Researcher: The target is a bacterial 2Fe-2S ferredoxin.

Target sequence: MAKVTYITPSGNEVVVEDAIGNLMEIAREYDVEGIEGACSGCCSCATCHVRVKAEWLDKTGRATEAEQDLIDLESGTDERSRLSCQIEMSDELDGLVVEVAPF

Starting minibinder sequence: DYELYLVRLEFIEIAEYFTRLIKEGKASEEVMEEFKRKAKIINQKLSRMPGKEARELKIEVRIMYKYILREIRKKISQ

Computed backbone of the complex, before any changes:
């Protein structure tokens, strides 16, 4: 079982205990501000950009070429940027904290 | 919304132009970078627009962007 915390654009925290699924699916279930998930995980979602703190990058893995192409469309991205639909929660990611990027 | 309609038309023209270049065998790294740049401008315009319709168009643009970019890369590697 794994916990994830979303830091919303307004600065609020949404904590999900026992998170199951990818970060987009979880965020939609808990109505996390800023993640709409309209593409159902097809890596085309307009509002699924999150930032992963540097301490977690080794465990989440790196963006694939396809994921990076979509990230490159956004302004204000950096090496922490990921698409939430591409990160699957697991016990290895217990305690993960992500920042939801503004639109 | 007339502004949104204009952005949609602009993207359609971009998509058609680059698709034609791919079919004509003119794919290159330079063509790929030009396409990325034009698509980013469209995405930025849509990000500044309020409303569900703008967000829906943004999704459509991203789907087509992904497809066209993949096709450009295939032709470069051939």
């Amino acid at each position: 079982m794994a916990k994830v915390t979303y830091i919303t654009p307004s600065g609020n925290e949404v904590v999900v205990e026992d998170a199951i699924g990818n970060l987009m699916e979880i965020a939609r279930e808990y109505d996390v501000e800023g993640i709409e998930g309209a593409c159902s995980g097809c890596c085309s979602c307009a509002t699924c950009h999150v930032r992963v703190k540097a301490e977690w990058l080794d465990k989440t893995g790196r963006a694939t070429e396809a994921e990076q192409d979509l990230i490159d469309l956004e302004s204000g991205t950096d090496e922490r940027s990921r698409l939430s639909c591409q990160i699957e929660m697991s016990d290895e990611l217990d305690g993960l904290v992500v920042e939801v990027a503004p639109f | 919304d007339y502004e949104l309609y204009l952005v949609r038309l602009e993207f359609i023209e971009i998509a058609e132009y680059f698709t034609r270049l791919i079919k004509e065998g003119k794919a290159s790294e330079e063509v790929m970078e030009e396409f990325k740049r034009k698509a980013k401008i469209i995405n930025q315009k849509l990000s500044r627009m309020p409303g569900k319709e703008a967000r829906e168009l943004k999704i459509e643009v991203r789907i087509m962007y992904k497809y066209i970019l993949r096709e450009i890369r295939k032709k470069i590697s051939q």

Modeller: All structures and binding effects here are computed predictions, not measurements.

Researcher: The first trial is K58R, in the binder's third helix. What happens?

Modeller: Predicted affinity is essentially unchanged, so the starting design remains the current lead. Lys58 only grazes the target's Glu74, while arginine forms a salt bridge with it and rests against the target's Ala46. The added contacts bring no clear benefit.

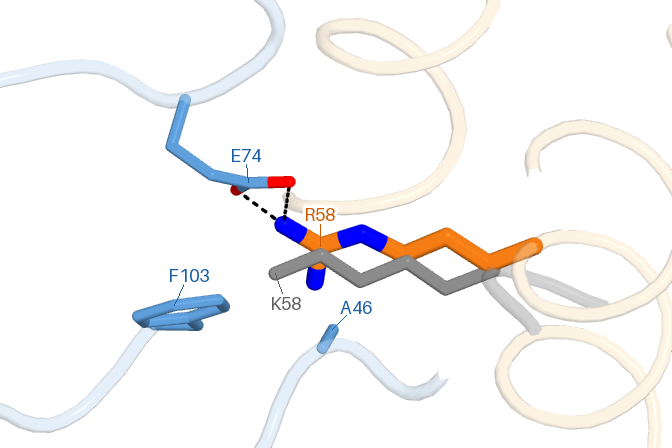
K58R is shown with the old side chain gray, the new one orange, and target residues Ala46, Glu74 and Phe103 blue. In every panel, a dashed line is a polar contact in that particular model; some don't hold up in repeat predictions, and the text doesn't count them.

Researcher: What about R62A, one turn along that helix?

Modeller: It is predicted to strengthen binding and becomes the current lead. On the target, Arg62 hydrogen-bonds to the Ser44 backbone, lies against Ala46 and Leu70, and pairs with Glu74. Alanine merely brushes Ser44, Leu70 and Leu73. Perhaps fitting a bulky, charged side chain here costs more than its contacts repay.

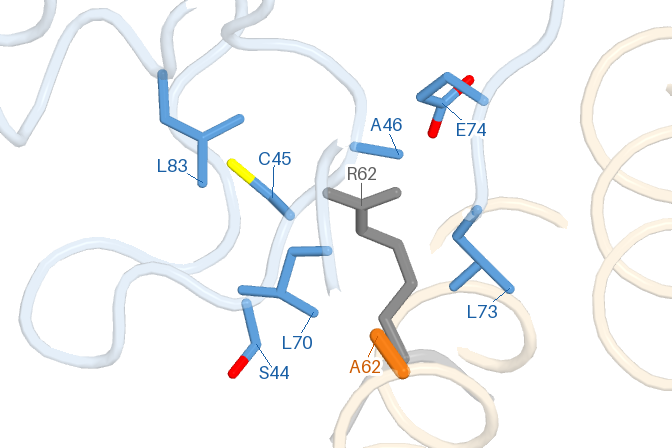
R62A is shown among target residues including Ser44, Ala46, Leu70 and Glu74.

Researcher: And R55E with Y65V, both in the third helix?

Modeller: The pair ties with the current lead in silico and is not kept. Reversing the charge at binder position 55 removes a salt bridge to the target's Glu36. Valine retains tyrosine's contact with the target's Leu73 but loses those with Asp69 and Leu70. The contacts do not explain why these losses are tolerated.

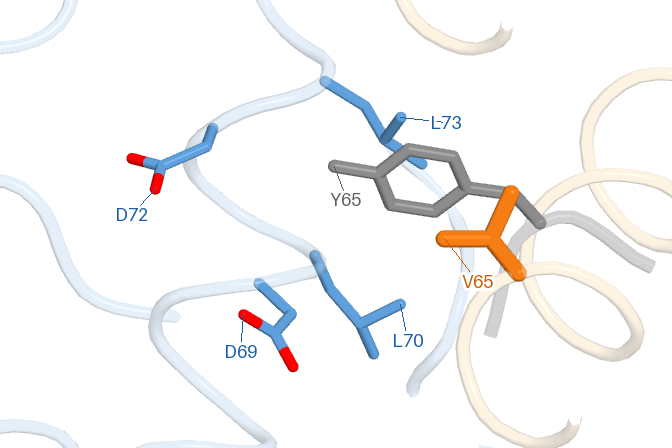
Y65V appears beside target residues Asp69, Leu70, Asp72 and Leu73.

Researcher: How do K40Y and N43R fare together in the second helix?

Modeller: They come out behind in the prediction and are dropped. Tyr40 leans on the target's Leu73 and Ser75 but lacks lysine's hydrogen bond to the Glu74 backbone. Arg43 trades asparagine's hydrogen bonds to Leu73 and Glu74 for a Glu74 salt bridge, while the binder's Lys58 loses its own. The two may compete for that carboxylate, though neither mutation can be blamed separately.

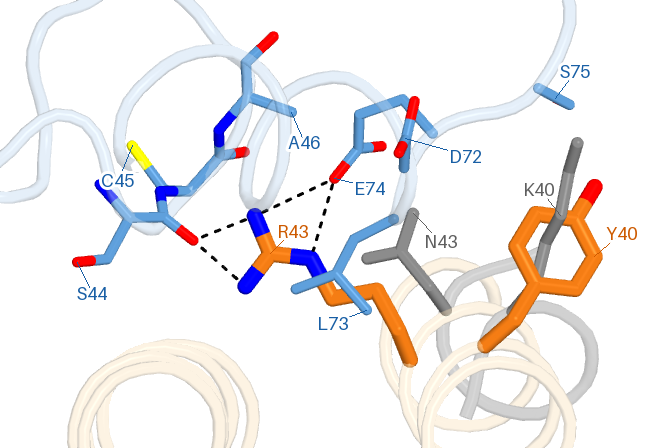
K40Y and N43R are drawn with target residues including Leu73, Glu74 and Ser75.

Researcher: What do Y65R and K66M do in the third helix?

Modeller: Together they lower predicted affinity, so the current lead stands. Arg65 pairs with the target's Glu74 but gives up tyrosine's hydrogen bond to the Asp69 backbone. Met66 keeps lysine's contact with the target's Leu70 and adds Cys42 and Ser44. The binder shifts, bringing its Lys36 against the target and costing its Asn43 the contacts with Leu73 and Glu74. Either mutation could be responsible.

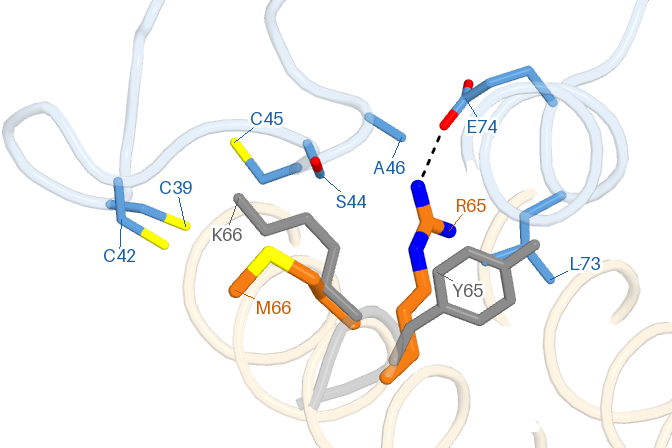
Y65R and K66M are shown near target residues Cys42, Ser44, Leu73 and Glu74, with the old binder overlaid on the new pose.

Researcher: What is the result of A39R, in the second helix?

Modeller: It underperforms badly in silico and is discarded. The binder's Ala39 sits just within reach of the target's Leu73. The arginine variant cannot be placed reliably, so its contacts are unknown. There may simply be too little room for a long side chain.

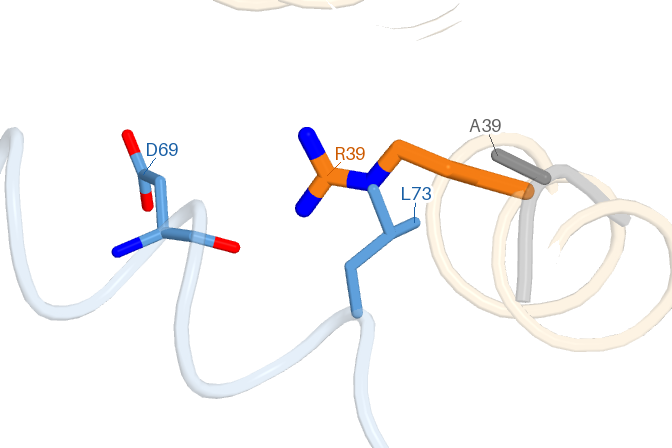
A39R is superimposed on the earlier design's pose, beside target residues Asp69 and Leu73.

Researcher: And I59V, in the third helix?

Modeller: Predicted binding holds steady, and isoleucine stays. Ile59 lightly touches the target's Ala38 and Cys45, while valine skims its Cys39, Cys42, Ser44 and Cys45. Both are branched and hydrophobic, and with such loose contact one carbon probably matters little.

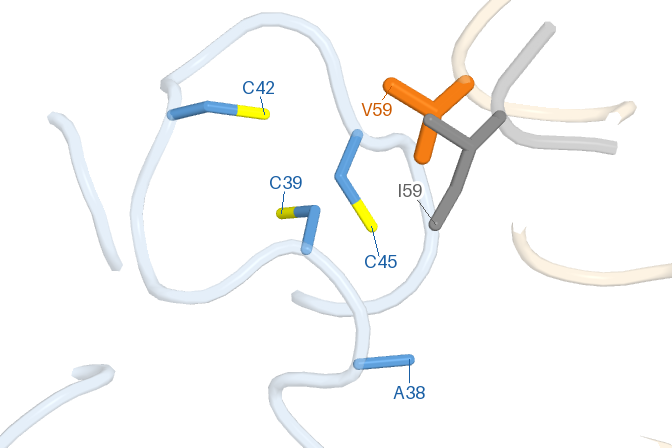
I59V is shown with target residues Ala38, Cys39, Cys42 and Cys45.

Researcher: What about A15S, in the first helix?

Modeller: It comes out level in the prediction and is not adopted. Neither residue makes lasting contact with the target, so the added hydroxyl has no evident partner there.

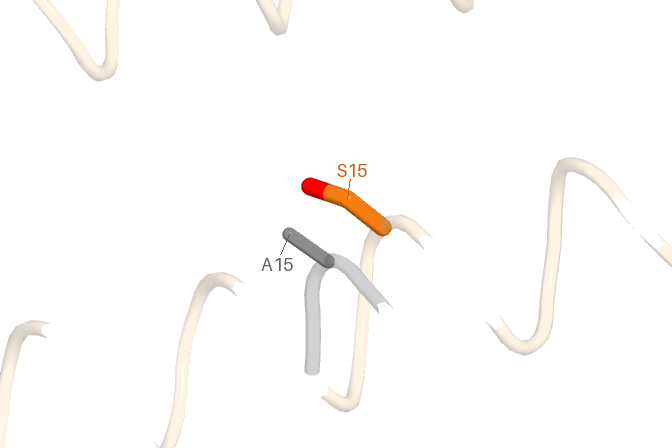
A15S is shown with no target residue close enough to draw.

Researcher: What happens when K58R and K66M are combined in the third helix?

Modeller: The pair outperforms the current lead in silico, and both join R62A. Arg58 keeps the salt bridge to the target's Glu74 and rests on Phe103 instead of Ala46. Met66 extends lysine's contact with the target's Leu70 to Ala66 and Asp69, plausibly because a flexible, nonpolar chain suits that helical face.

Elsewhere, binder Lys40 gains a hydrogen bond to the target's Asp72 backbone, and binder Arg55 and Ile59 settle against the target's Phe103 and Thr47, respectively. K58R alone is neutral, but that trial still has Arg62, so the credit here belongs to the pair.

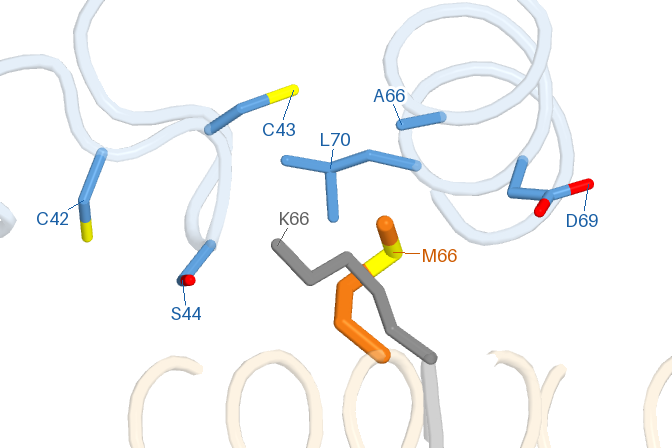
K66M is drawn with target residues including Ala66, Asp69 and Leu70.

Researcher: What does A62R do, restoring the original third-helix residue?

Modeller: It is predicted to weaken binding, so Ala62 stays. Where alanine makes only glancing contacts, arginine presses against the target's Ser44, Ala46, Leu70 and Leu73 and pairs with Glu74. However, binder Lys40 loses its bond to Asp72, and binder Ile59 leaves Thr47. Both trials at position 62 suggest that a small residue lets the surrounding interface seat better.

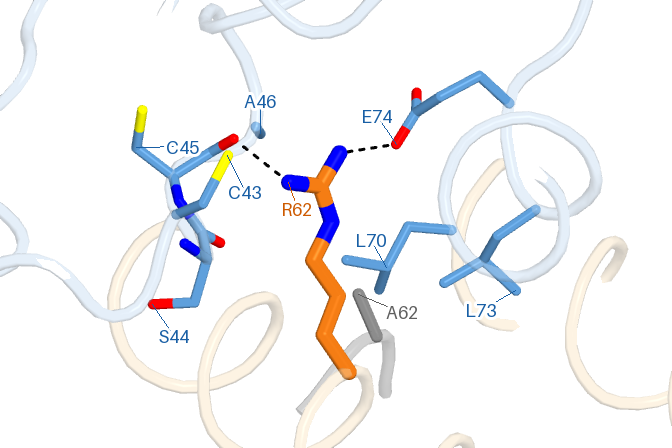
A62R appears among target residues including Ser44, Ala46, Leu70, Leu73 and Glu74.

Researcher: How does Y65E fare, in the same helix?

Modeller: Predicted affinity is lower, and tyrosine is retained. Glutamate still meets the target's Leu73 but loses the packing and backbone hydrogen bond with Asp69. Contacts along the binder's second helix also rearrange, with Lys40 losing its bonds to the target backbone. A negative charge is probably unwelcome beside the target's Asp69 and Asp72.

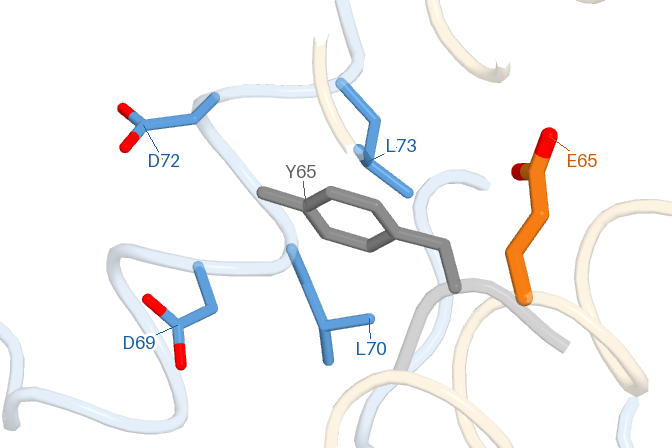
Y65E is shown beside target residues Asp69, Leu70, Asp72 and Leu73.

Researcher: And R58W, also in the third helix?

Modeller: It comes out far behind in the prediction and is rejected. Tryptophan lies against the target's Ala46 and Phe103 but cannot replace arginine's salt bridge to Glu74. Binder Lys40 also loses its hydrogen bonds, and binder Ile59 its contact with Thr47. Since lysine and arginine both serve here, lost charge, added bulk or both are likely causes.

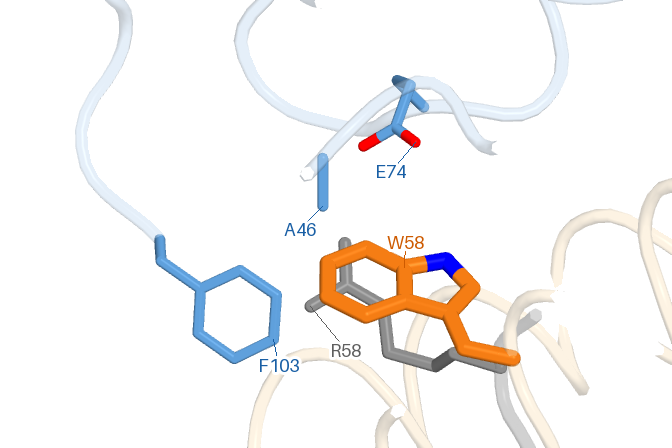
R58W is drawn with target residues Ala46, Glu74 and Phe103.

Researcher: What about Q44S, in the second helix?

Modeller: There is no appreciable change in predicted affinity, so the current lead stands. Glutamine and serine both just reach the target's Ser75, so exchanging these neutral polar residues apparently disturbs little.

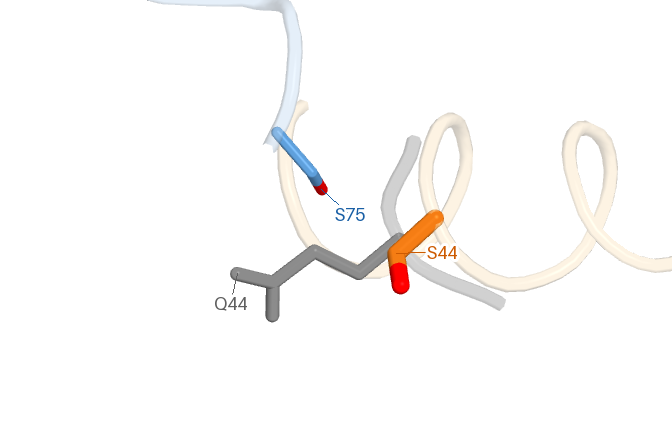
Q44S is shown next to the target's Ser75.

Researcher: What comes of M66H, in the third helix?

Modeller: Histidine underperforms in silico, and methionine stays. Met66 lies along the target's Ala66, Asp69 and Leu70, whereas histidine only brushes Ala66 and Leu70. Binder Lys36 also loses a salt bridge to Asp72, and binder Lys40 a hydrogen bond to Glu74. A stiff, polar ring probably follows this surface less well.

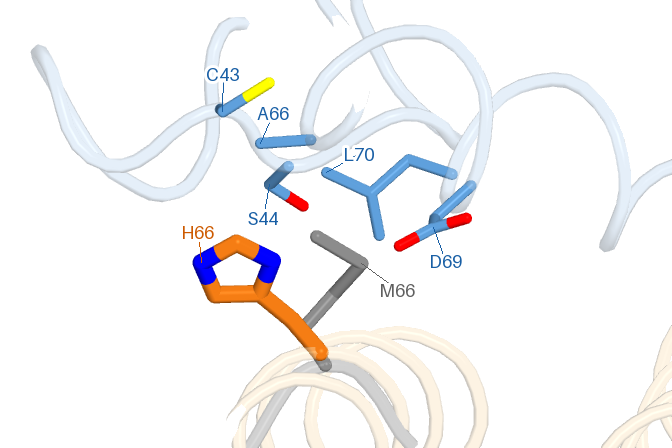
M66H appears with target residues including Ala66, Asp69 and Leu70.

Researcher: And K36I, in the second helix?

Modeller: It is predicted to weaken binding greatly and is dropped. Lys36 forms salt bridges with the target's Asp69 and Asp72, which isoleucine cannot do. That loss is a plausible cause, but the variant has no trustworthy modelled placement to confirm it.

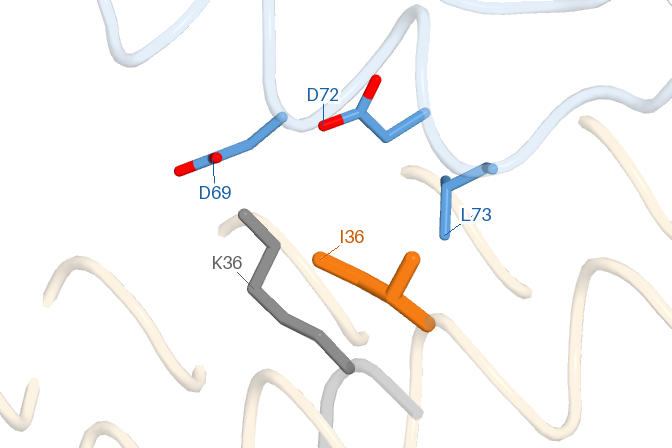
K36I is shown with target residues Asp69, Asp72 and Leu73.

Researcher: How does Q44D fare, in that same helix?

Modeller: Predicted affinity is higher, and Asp44 enters the current lead. Like glutamine, it only grazes the target's Ser75, so its direct contacts do not explain the gain. Binder Lys40 gains packing and a backbone hydrogen bond with the target's Leu73, while binder Lys36 loses its bridge to Asp72. Aspartate might help orient Lys40, one turn away, but that is conjecture.

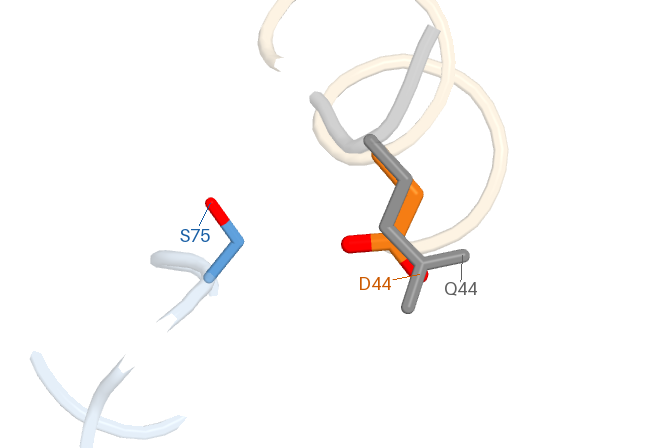
Q44D is drawn beside the target's Ser75.

Researcher: What does I59K do in the third helix?

Modeller: It falls behind in the prediction, so isoleucine remains. Ile59 rests on the target's Thr47 and Phe103. Lysine instead hydrogen-bonds to the target's Ala38 backbone and meets its Cys39. Some contacts form elsewhere, but binder Lys40 loses its hold on Leu73 and Glu74. A branched hydrophobic residue seems to position the binder better.

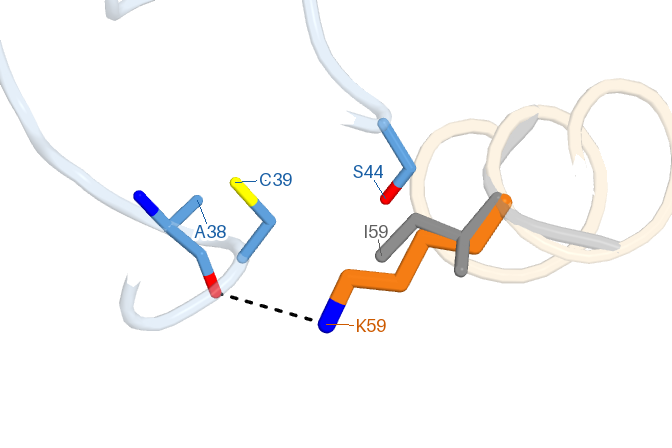
I59K is shown near target residues Ala38, Cys39 and Ser44, with the old binder overlaid on the new pose.

Researcher: And N43S, in the second helix?

Modeller: It matches the current lead in silico and is not carried forward. Both residues sit against the target's Leu73, and serine adds a hydrogen bond to its backbone. Either small polar side chain appears adequate.

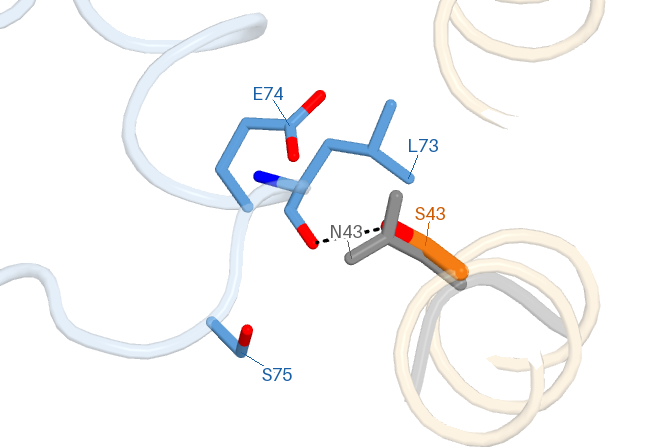
N43S appears beside target residues Leu73, Glu74 and Ser75.

Researcher: Which design is best overall?

Modeller: The one carrying Q44D, K58R, R62A and K66M. It comes out far ahead of the start in the prediction, and its interface is modelled with confidence.

Final sequence: DYELYLVRLEFIEIAEYFTRLIKEGKASEEVMEEFKRKAKIINDKLSRMPGKEARELRIEVAIMYMYILREIRKKISQ

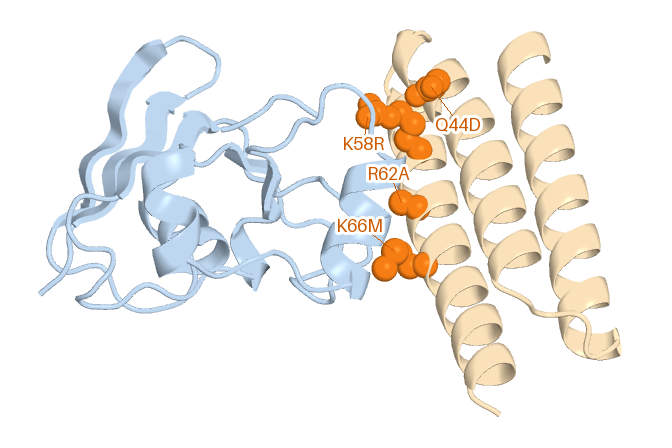
The whole final complex is shown with the target pale blue, the binder pale orange and the side chains that differ from the start as orange spheres.

Researcher: What does this target want from a binder?

Modeller: The predictions favor positive charges facing its acidic residues: binder Lys36 at Asp69, and binder Arg58 at Glu74. The binder's Arg73 also bridges Glu65 and Asp69, though no trial tests it, while its Arg55 pairs with Glu36 but may be dispensable. Binder Lys40 holds the target backbone at Leu73 and Glu74, and several underperforming variants lose bonds from this lysine.

For packing, they favor a branched hydrophobic residue at binder position 59 against the target's Thr47 and Phe103, and methionine at 66 along the target's Ala66, Asp69 and Leu70. Binder Tyr65 covers Asp69 and Leu73, although valine is tolerated alongside R55E. Alanine suits binder positions 39 and 62, a small polar residue suits 43, and aspartate suits 44.

On the binder, the predictions argue against arginine at 39 or 62, lysine at 59, glutamate at 65, histidine at 66, and hydrophobic replacements for the charges at 36 and 58.